The binder covers a surface of a bacterial toxin formed by its N-terminal strand and the neighboring helices. The binder is a nanobody, and residues are numbered sequentially along each chain, not by an antibody scheme. All structures and binding effects described here are computed; none has been measured.

Target sequence: MTLYVLRPRAQRDIEEIWDYTAATWSVAQAEAYIRQIQRSFEMLADDPRRGRNCEDIRAGYRRFRTGSHFIFYRTLEDGVDIVRILHQSMDFEQHL

Starting binder, the initial baseline: AVQLQASGGGFVQPGGSLRLSCAASGFTIFLRVIGWFRQAPGKEREFVSYINGADGSTYYEDSVKGRFTISRDNSKNTVYLQMNSLRAEDTATYYCAAAGLGYRNNTLEEYDYWGQGTQVTVSS

In silico complex, binder last:
């Protein structure tokens, strides 16, 4: 069975995305966006090679774009470890 | 502050039913996995069921499959455990707990926040 696990900081990232999206647009839009991000987690767990290698930023990491964010993750034996979810405008090296 | 409040316990005869509630405050259940655990006197706390708040997927310990149903109501920020066909061995204090999103195994270590328990007693 393929799995995804959010690290504590990634869980906080998704909570911050929720807070911002719900306050800026609506709870309904926040739910839709979080579900999109969650579907990306499931897809990556199923096929971890879908994301791009990020050796230039951090060895062993991969990244995948979803909406206005990048999911940063590492491959596990049976799934993926979600390390961070960062907005596309952020300096990834500074925040990883 | 993050709180989980379990309620709905009571006394019931074998074959009876109870519905437990786990009301959450300080966070949205949409962003968490919510689990039920139980502890009988003199025993270790053990996993019962969980629900993923975002996608609604569920998982049940084998001894409760087909008898217990976990569900959620996002508008009330509450998770429920409907317990049917109750047996004496279901007697325990029931606890709800919250973990981060993701696929979870059935261990206590995965859960960050715990509510106070509610007593379920199944006796003739």
């Amino acid at each position: 069975m393929t799995l995804y696990v959010l690290r504590p900081r990634a869980q906080r990232d998704i909570e911050e995305i929720w807070d911002y999206t719900a306050a800026t647009w609506s709870v309904a839009q926040a739910e839709a966006y979080i579900r999109q991000i969650q579907r990306s987690f499931e897809m990556l767990a199923d096929d971890p090679r879908r994301g791009r290698n990020c050796e230039d930023i951090r060895a062993g990491y991969r990244r995948f774009r979803t909406g206005s964010h990048f999911i940063f993750y590492r491959t596990l034996e049976d799934g993926v470890d979600i390390v961070r979810i960062l907005h596309q405008s952020m300096d990834f090296e500074q925040h990883l | 502050a993050v709180q989980l409040q379990a309620s709905g316990g009571g006394f019931v005869q074998p074959g009876g039913s109870l519905r437990l509630s786990c009301a959450a405050s300080g966070f949205t259940i949409f962003l968490r996995v919510i689990g039920w655990f139980r502890q009988a006197p003199g025993k270790e706390r053990e996993f019962v069921s969980y629900i993923n708040g975002a996608d609604g997927s569920t998982y049940y310990e084998d001894s409760v499959k087909g008898r217990f149903t976990i569900s959620r109501d996002n508008s009330k920020n509450t998770v429920y455990l409907q317990m049917n066909s109750l047996r004496a061995e279901d007697t325990a204090t029931y606890y709800c707990a919250a973990a981060g999103l993701g696929y979870r195994n059935n261990t206590l270590e995965e859960y960050d926040y715990w509510g106070q328990g509610t007593q379920v007693t199944v006796s003739s």

The first variant is L31Q/G102W. Binder Leu31 rests against target Glu15, Trp18 and Ile34, and its backbone hydrogen-bonds to target Gln11; binder Gly102 grazes target Tyr4. The predicted outcome for target engagement is a large loss. No reliable complex emerges, so a polar glutamine among hydrophobic neighbors and an oversized tryptophan are only possible explanations.

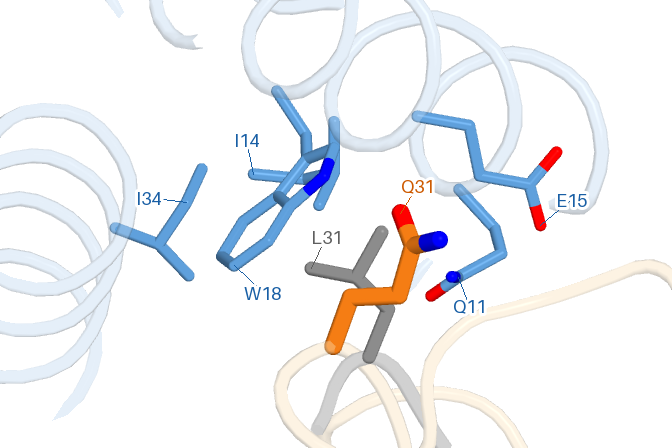
L31Q, with the old side chain in gray, the new one in orange, and target residues including Glu15, Trp18 and Ile34 in blue. Throughout, dashed lines are the polar contacts of just the one model drawn; the text follows the consensus of the predictions, so the two can differ.

In R32L/L101Q, both original residues contact target Gln11, and binder Arg32 also forms a salt bridge with target Glu15. If these edits were made, binding would be expected to suffer severely. The binder cannot be placed with confidence; removal of the charge pair may contribute.

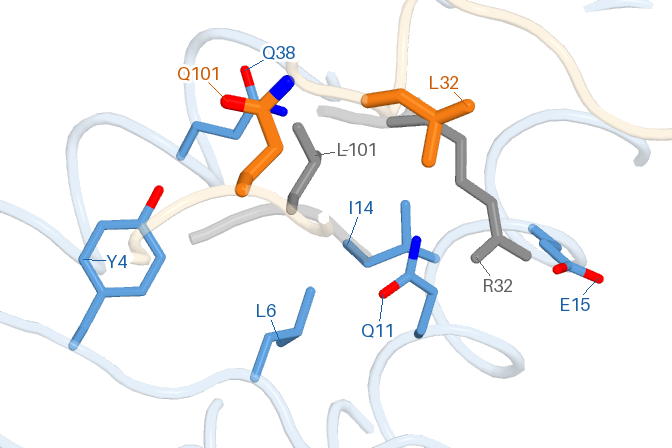
R32L/L101Q near target Leu6, Gln11 and Glu15.

L31Y/L101I replaces the two leucines whose backbones bond to target Gln11. For this variant, predicted binding deteriorates. Binder Tyr31 reaches target Ile14 but gives up Ile34, while binder Ile101 adds contacts with target Tyr4 and Leu6. The ring may fit between the helices less well than leucine.

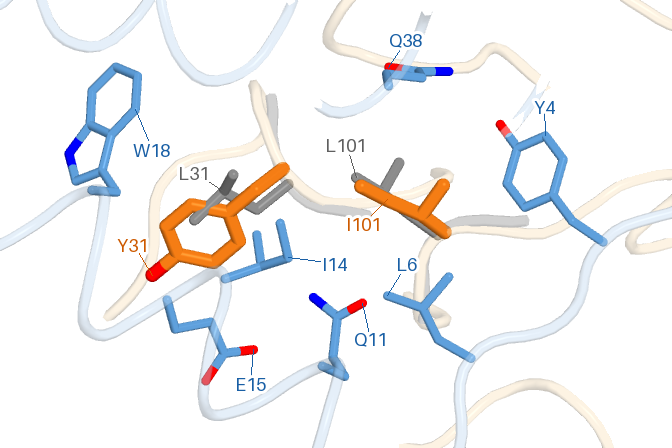
L31Y/L101I near target Tyr4, Leu6, Ile14 and Trp18.

D55Y/G100A alters binder Asp55, which hydrogen-bonds to target Gln38 close to Glu42, and binder Gly100, which skims target Gln11. The pair is predicted to impair binding. Tyr55 bonds to the backbone of target Arg39 instead, Ala100 meets Gln11, and binder Thr28 leaves target Trp18. The new contacts may not repay the lost Gln38 bond.

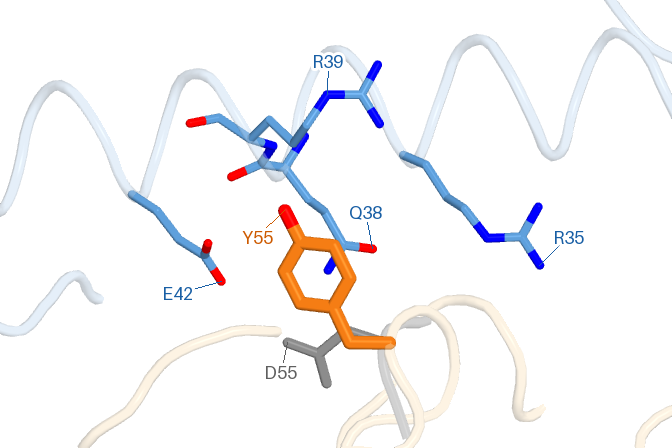
D55Y near target Gln38, Arg39 and Glu42.

D55E/G102R lengthens that Gln38-bonded aspartate and replaces the glycine beside target Tyr4. The computed effect on binding is unfavorable. Binder Glu55 touches Gln38 without a hydrogen bond, binder Arg102 meets target Val5, and binder Ala54 gains helix contacts. Glutamate may be too long to preserve the original bond.

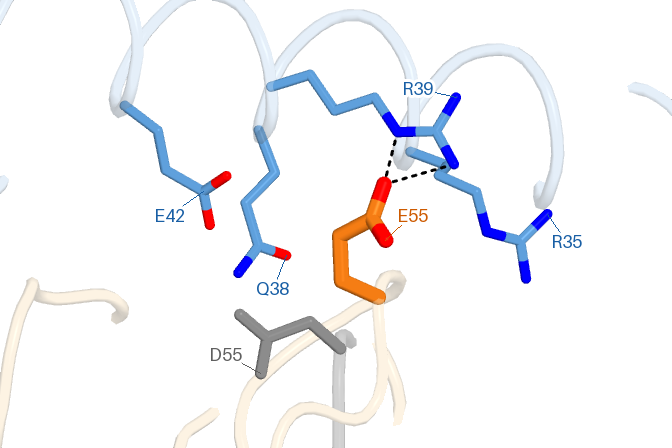
D55E near target Gln38 and Glu42.

A54V enlarges a CDR2 alanine that just brushes target Arg35 and Gln38. All told, the variant is predicted to bind more strongly, and it becomes the baseline. Val54 nestles against target Ile34, Arg35 and Gln38, its extra methyl groups probably filling space along the helix.

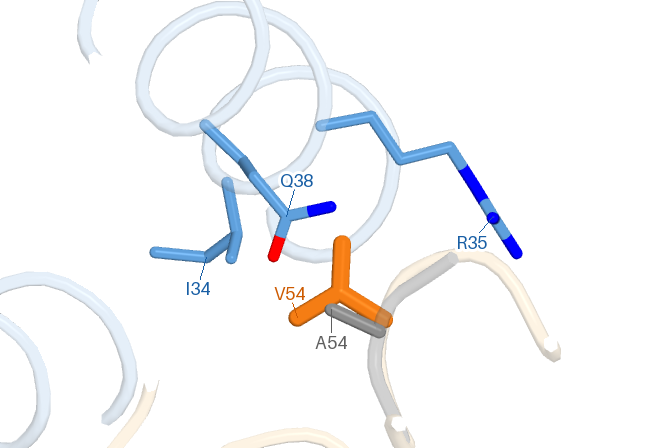
A54V near target Ile34, Arg35 and Gln38.

L31R/L101V changes the leucines lying against target Trp18 and Leu6, respectively. The modelled outcome is a large loss of engagement. There is no dependable pose to interpret, but, as with glutamine, a polar group may be poorly suited to the largely hydrophobic surroundings of binder position 31.

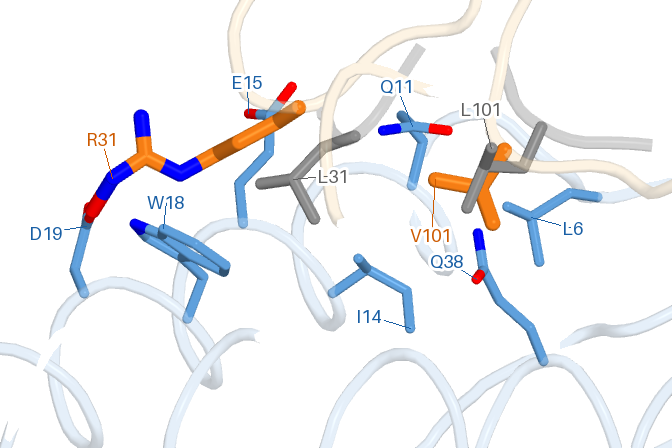
L31R/L101V near target Leu6, Glu15 and Trp18.

F30L/D55Q edits binder Phe30, which spans target Trp18, Glu31, Ile34 and Arg35, together with the aspartate bonded to target Gln38. With these edits, binding would be expected to weaken. Leu30 retains only Trp18 and Glu31, while CDR2 gains hydrogen bonds, including one from Gln55 to the Arg35 backbone. These apparently cannot make up for the ring's broad coverage.

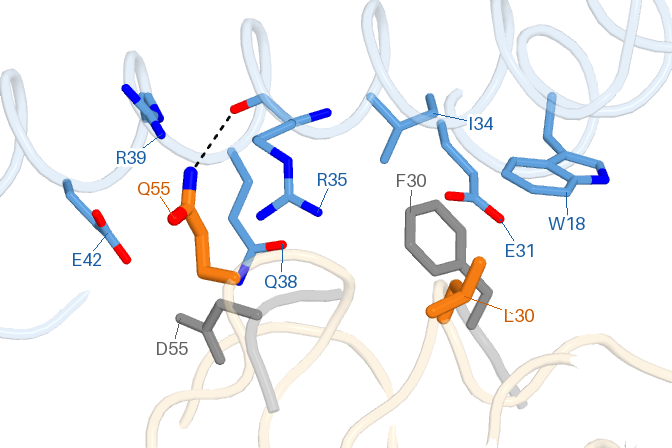
F30L/D55Q near target Trp18, Glu31, Arg35 and Gln38.

T28K/Y103T replaces binder Thr28, which touches target Trp18, and binder Tyr103, which lies against target Leu3 and pairs backbones with Tyr4. For this variant, predicted binding improves, and both edits join the baseline. Lys28 keeps the Trp18 contact, while Thr103 preserves the pairing and adds a side-chain hydrogen bond to the Tyr4 backbone. A hydroxyl close to the main chain plausibly suits a strand edge, though neither edit is tested alone.

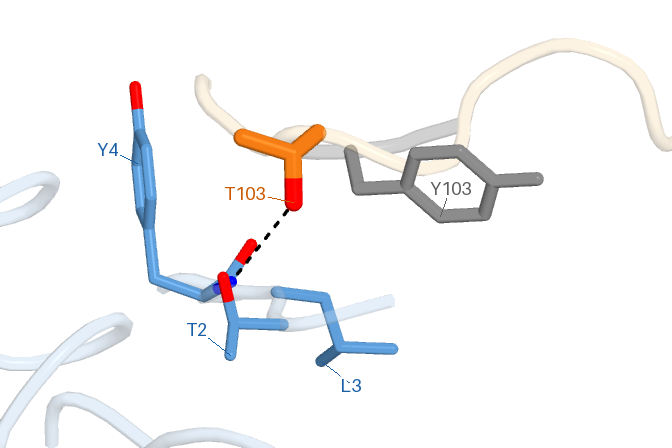
Y103T near target Thr2, Leu3 and Tyr4.

N52S/V54N changes binder Asn52, which hydrogen-bonds to target Gln38, and the valine against target Ile34, Arg35 and Gln38. The pair is predicted to impair binding greatly. Ser52 makes no lasting contact, Asn54 touches only Gln38, and binder Asp55 loses its bond to that residue. Nonpolar packing and the polar network seem to unravel together.

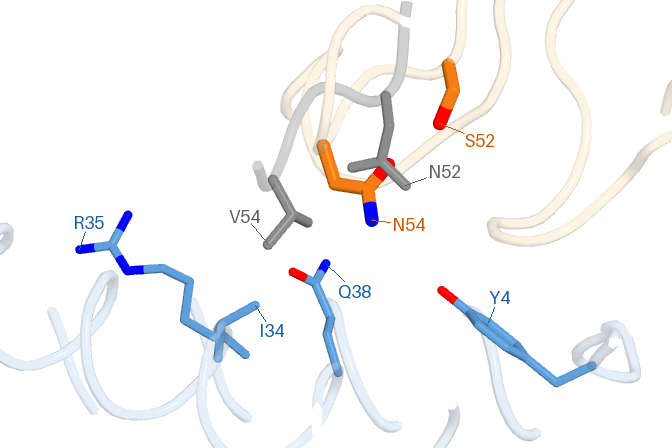
N52S/V54N near target Ile34, Arg35 and Gln38.

D55Y/T103M replaces the side chains bonded to target Gln38 and Tyr4. The computed effect is strongly unfavorable. Binder Tyr55 again bonds to the target Arg39 backbone, and binder Met103 scarcely reaches the strand. Losing hydrogen bonds at two separate sites may explain the size of the drop.

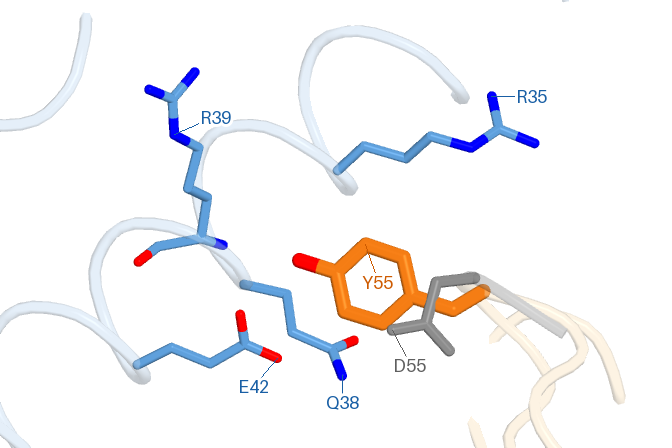
D55Y near target Gln38, Arg39 and Glu42.

T103S/N105R trims the threonine bonded to target Tyr4 and replaces binder Asn105, which has no consistent partner. Overall, the variant is predicted to bind more strongly and is carried forward as the baseline. Ser103 keeps both Tyr4 hydrogen bonds, and Arg105 reaches target Val5. Either the smaller side chain or the added contact could be responsible.

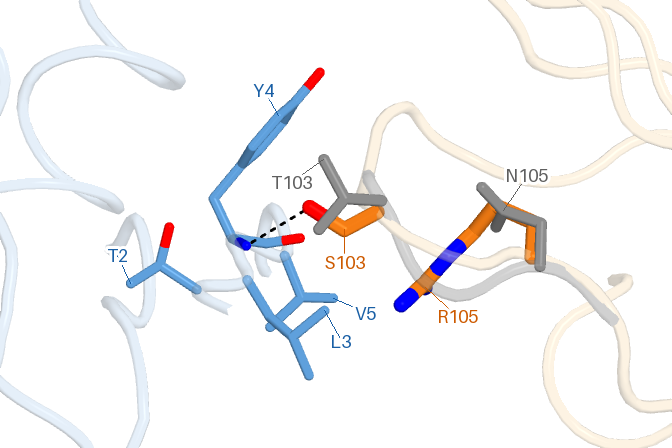
T103S/N105R near target Leu3, Tyr4 and Val5.

F30T/S103L exchanges the ring beside target Trp18 and the serine bonded to target Tyr4. The predicted outcome for engagement is a loss. Binder Thr30 holds no stable contact. Binder Leu103 touches the strand without either hydrogen bond, and a backbone bond between binder Leu101 and target Leu6 also disappears, suggesting a loosened CDR3.

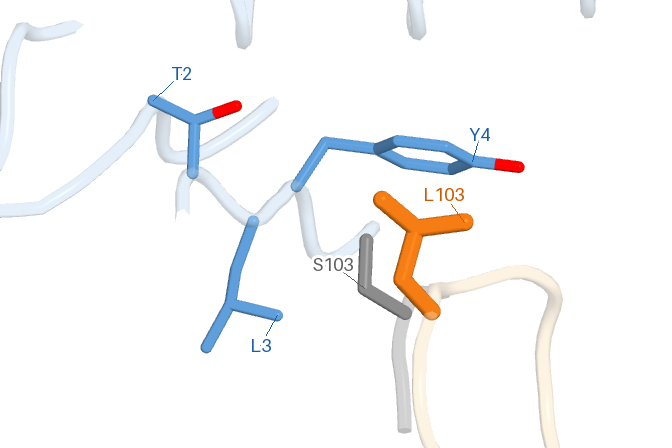
S103L near target Leu3 and Tyr4.

S103F alone replaces the serine that touches target Leu3 and bonds to Tyr4. If it were made, predicted binding would be compromised. Phe103 keeps the backbone pairing and contacts target Met1, Leu3 and Tyr4, but lacks the side-chain hydrogen bond. The hydroxyl thus appears more valuable here than added nonpolar surface.

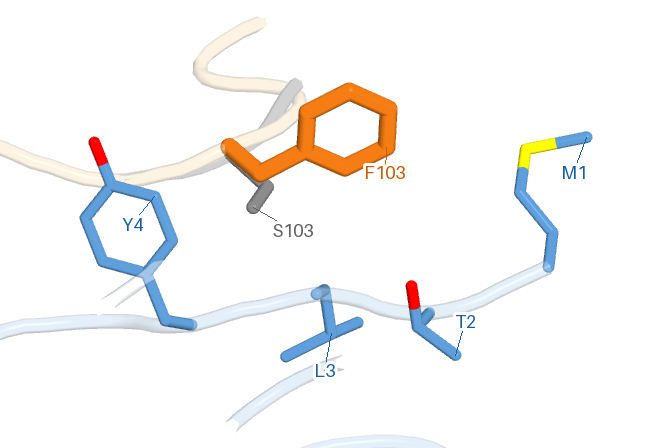
S103F near target Met1, Leu3 and Tyr4.

V54A restores alanine where valine meets target Ile34, Arg35 and Gln38. For this variant, modelled binding deteriorates sharply. Ala54 retains only a backbone hydrogen bond to Arg35, which supports side-chain packing as the source of valine's benefit.

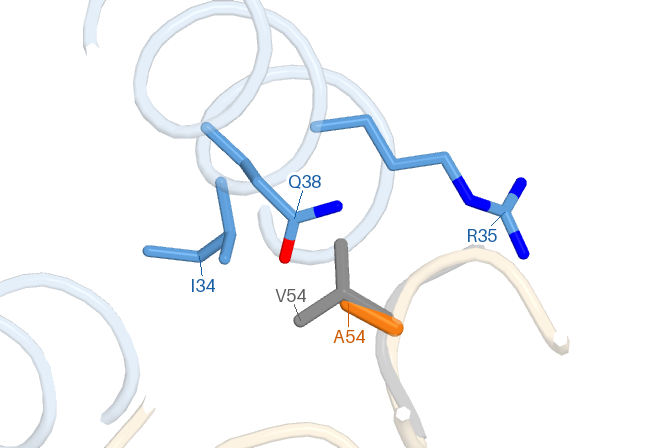
V54A near target Ile34, Arg35 and Gln38.

G100P replaces the glycine that lightly touches target Gln11. It is predicted to make little difference to binding, and the baseline keeps glycine. Pro100 rests on Gln11 and binder Arg105 gains a bond to the target Leu6 backbone; the contacts do not explain why no benefit follows.

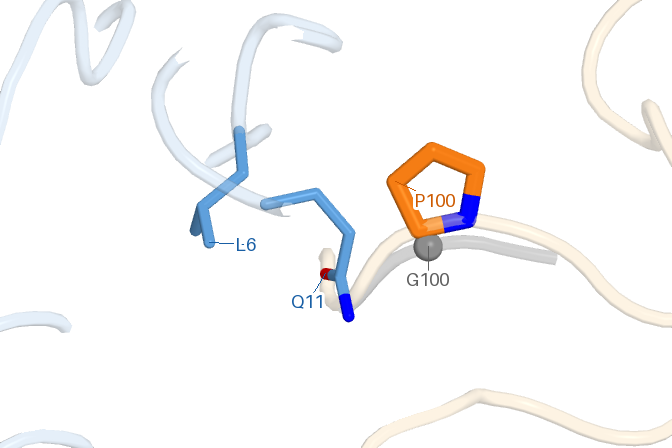
G100P near target Leu6 and Gln11.

R105L replaces the arginine lying against target Val5. The computed effect is about neutral, and arginine stays. Leu105 hardly reaches Val5, while binder Ser103 bonds to the target Thr2 backbone and binder Arg104 forms a salt bridge with target Asp78. Either these compensate or the Val5 contact matters little.

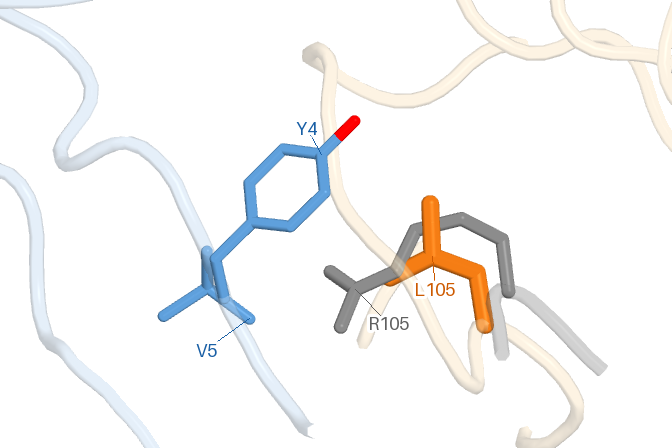
R105L near target Tyr4 and Val5.

F30A/G102I changes the ring spanning target Trp18, Glu31, Ile34 and Arg35, and the glycine bordering target Tyr4 and Val5. All told, the variant is predicted to bind more weakly. Binder Ala30 has no steady partner, while binder Ile102 meets Val5. As with leucine and threonine at position 30, the missing ring is a likely cause, though each came with a second edit.

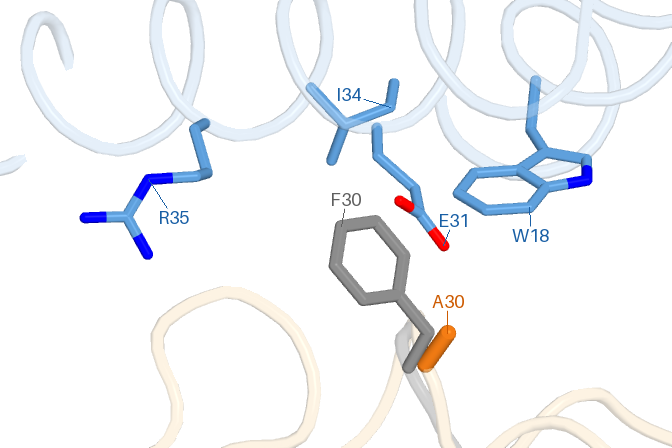
F30A near target Trp18, Glu31, Ile34 and Arg35.

The best design is the baseline reached with T103S/N105R, carrying T28K/A54V/Y103S/N105R relative to the start. It is predicted to bind far better than the starting binder, and its interface is modelled with confidence.

Final sequence: AVQLQASGGGFVQPGGSLRLSCAASGFKIFLRVIGWFRQAPGKEREFVSYINGVDGSTYYEDSVKGRFTISRDNSKNTVYLQMNSLRAEDTATYYCAAAGLGSRRNTLEEYDYWGQGTQVTVSS

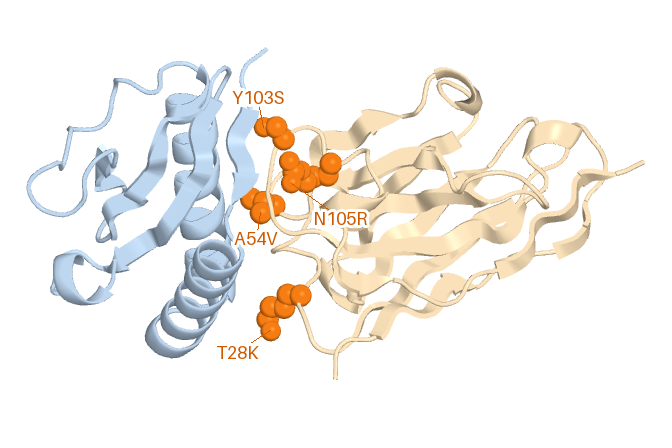
The whole final complex, with the target in pale blue, the binder in pale orange, and side chains that differ from the start as orange spheres.

On the target's helices, the predictions favor well-fitted hydrophobic side chains: an aromatic ring at binder position 30, leucine at 31 and valine at 54, together covering target Trp18, Ile34 and Arg35. Around them, they favor keeping binder Arg32 opposite target Glu15, and binder Asn52 and Asp55 bonded to target Gln38. Of these preferences, only the valine is established by single edits.

Along the target's strand, the predictions favor backbone pairing through binder positions 101 and 103, with a small hydroxyl side chain, serine or threonine, at 103. Positions 100 and 105 appear more tolerant. The changes to avoid are shrinking position 30 or 54, placing polar or larger groups at 31, and putting bulky hydrophobic residues at 103, even when they add contacts.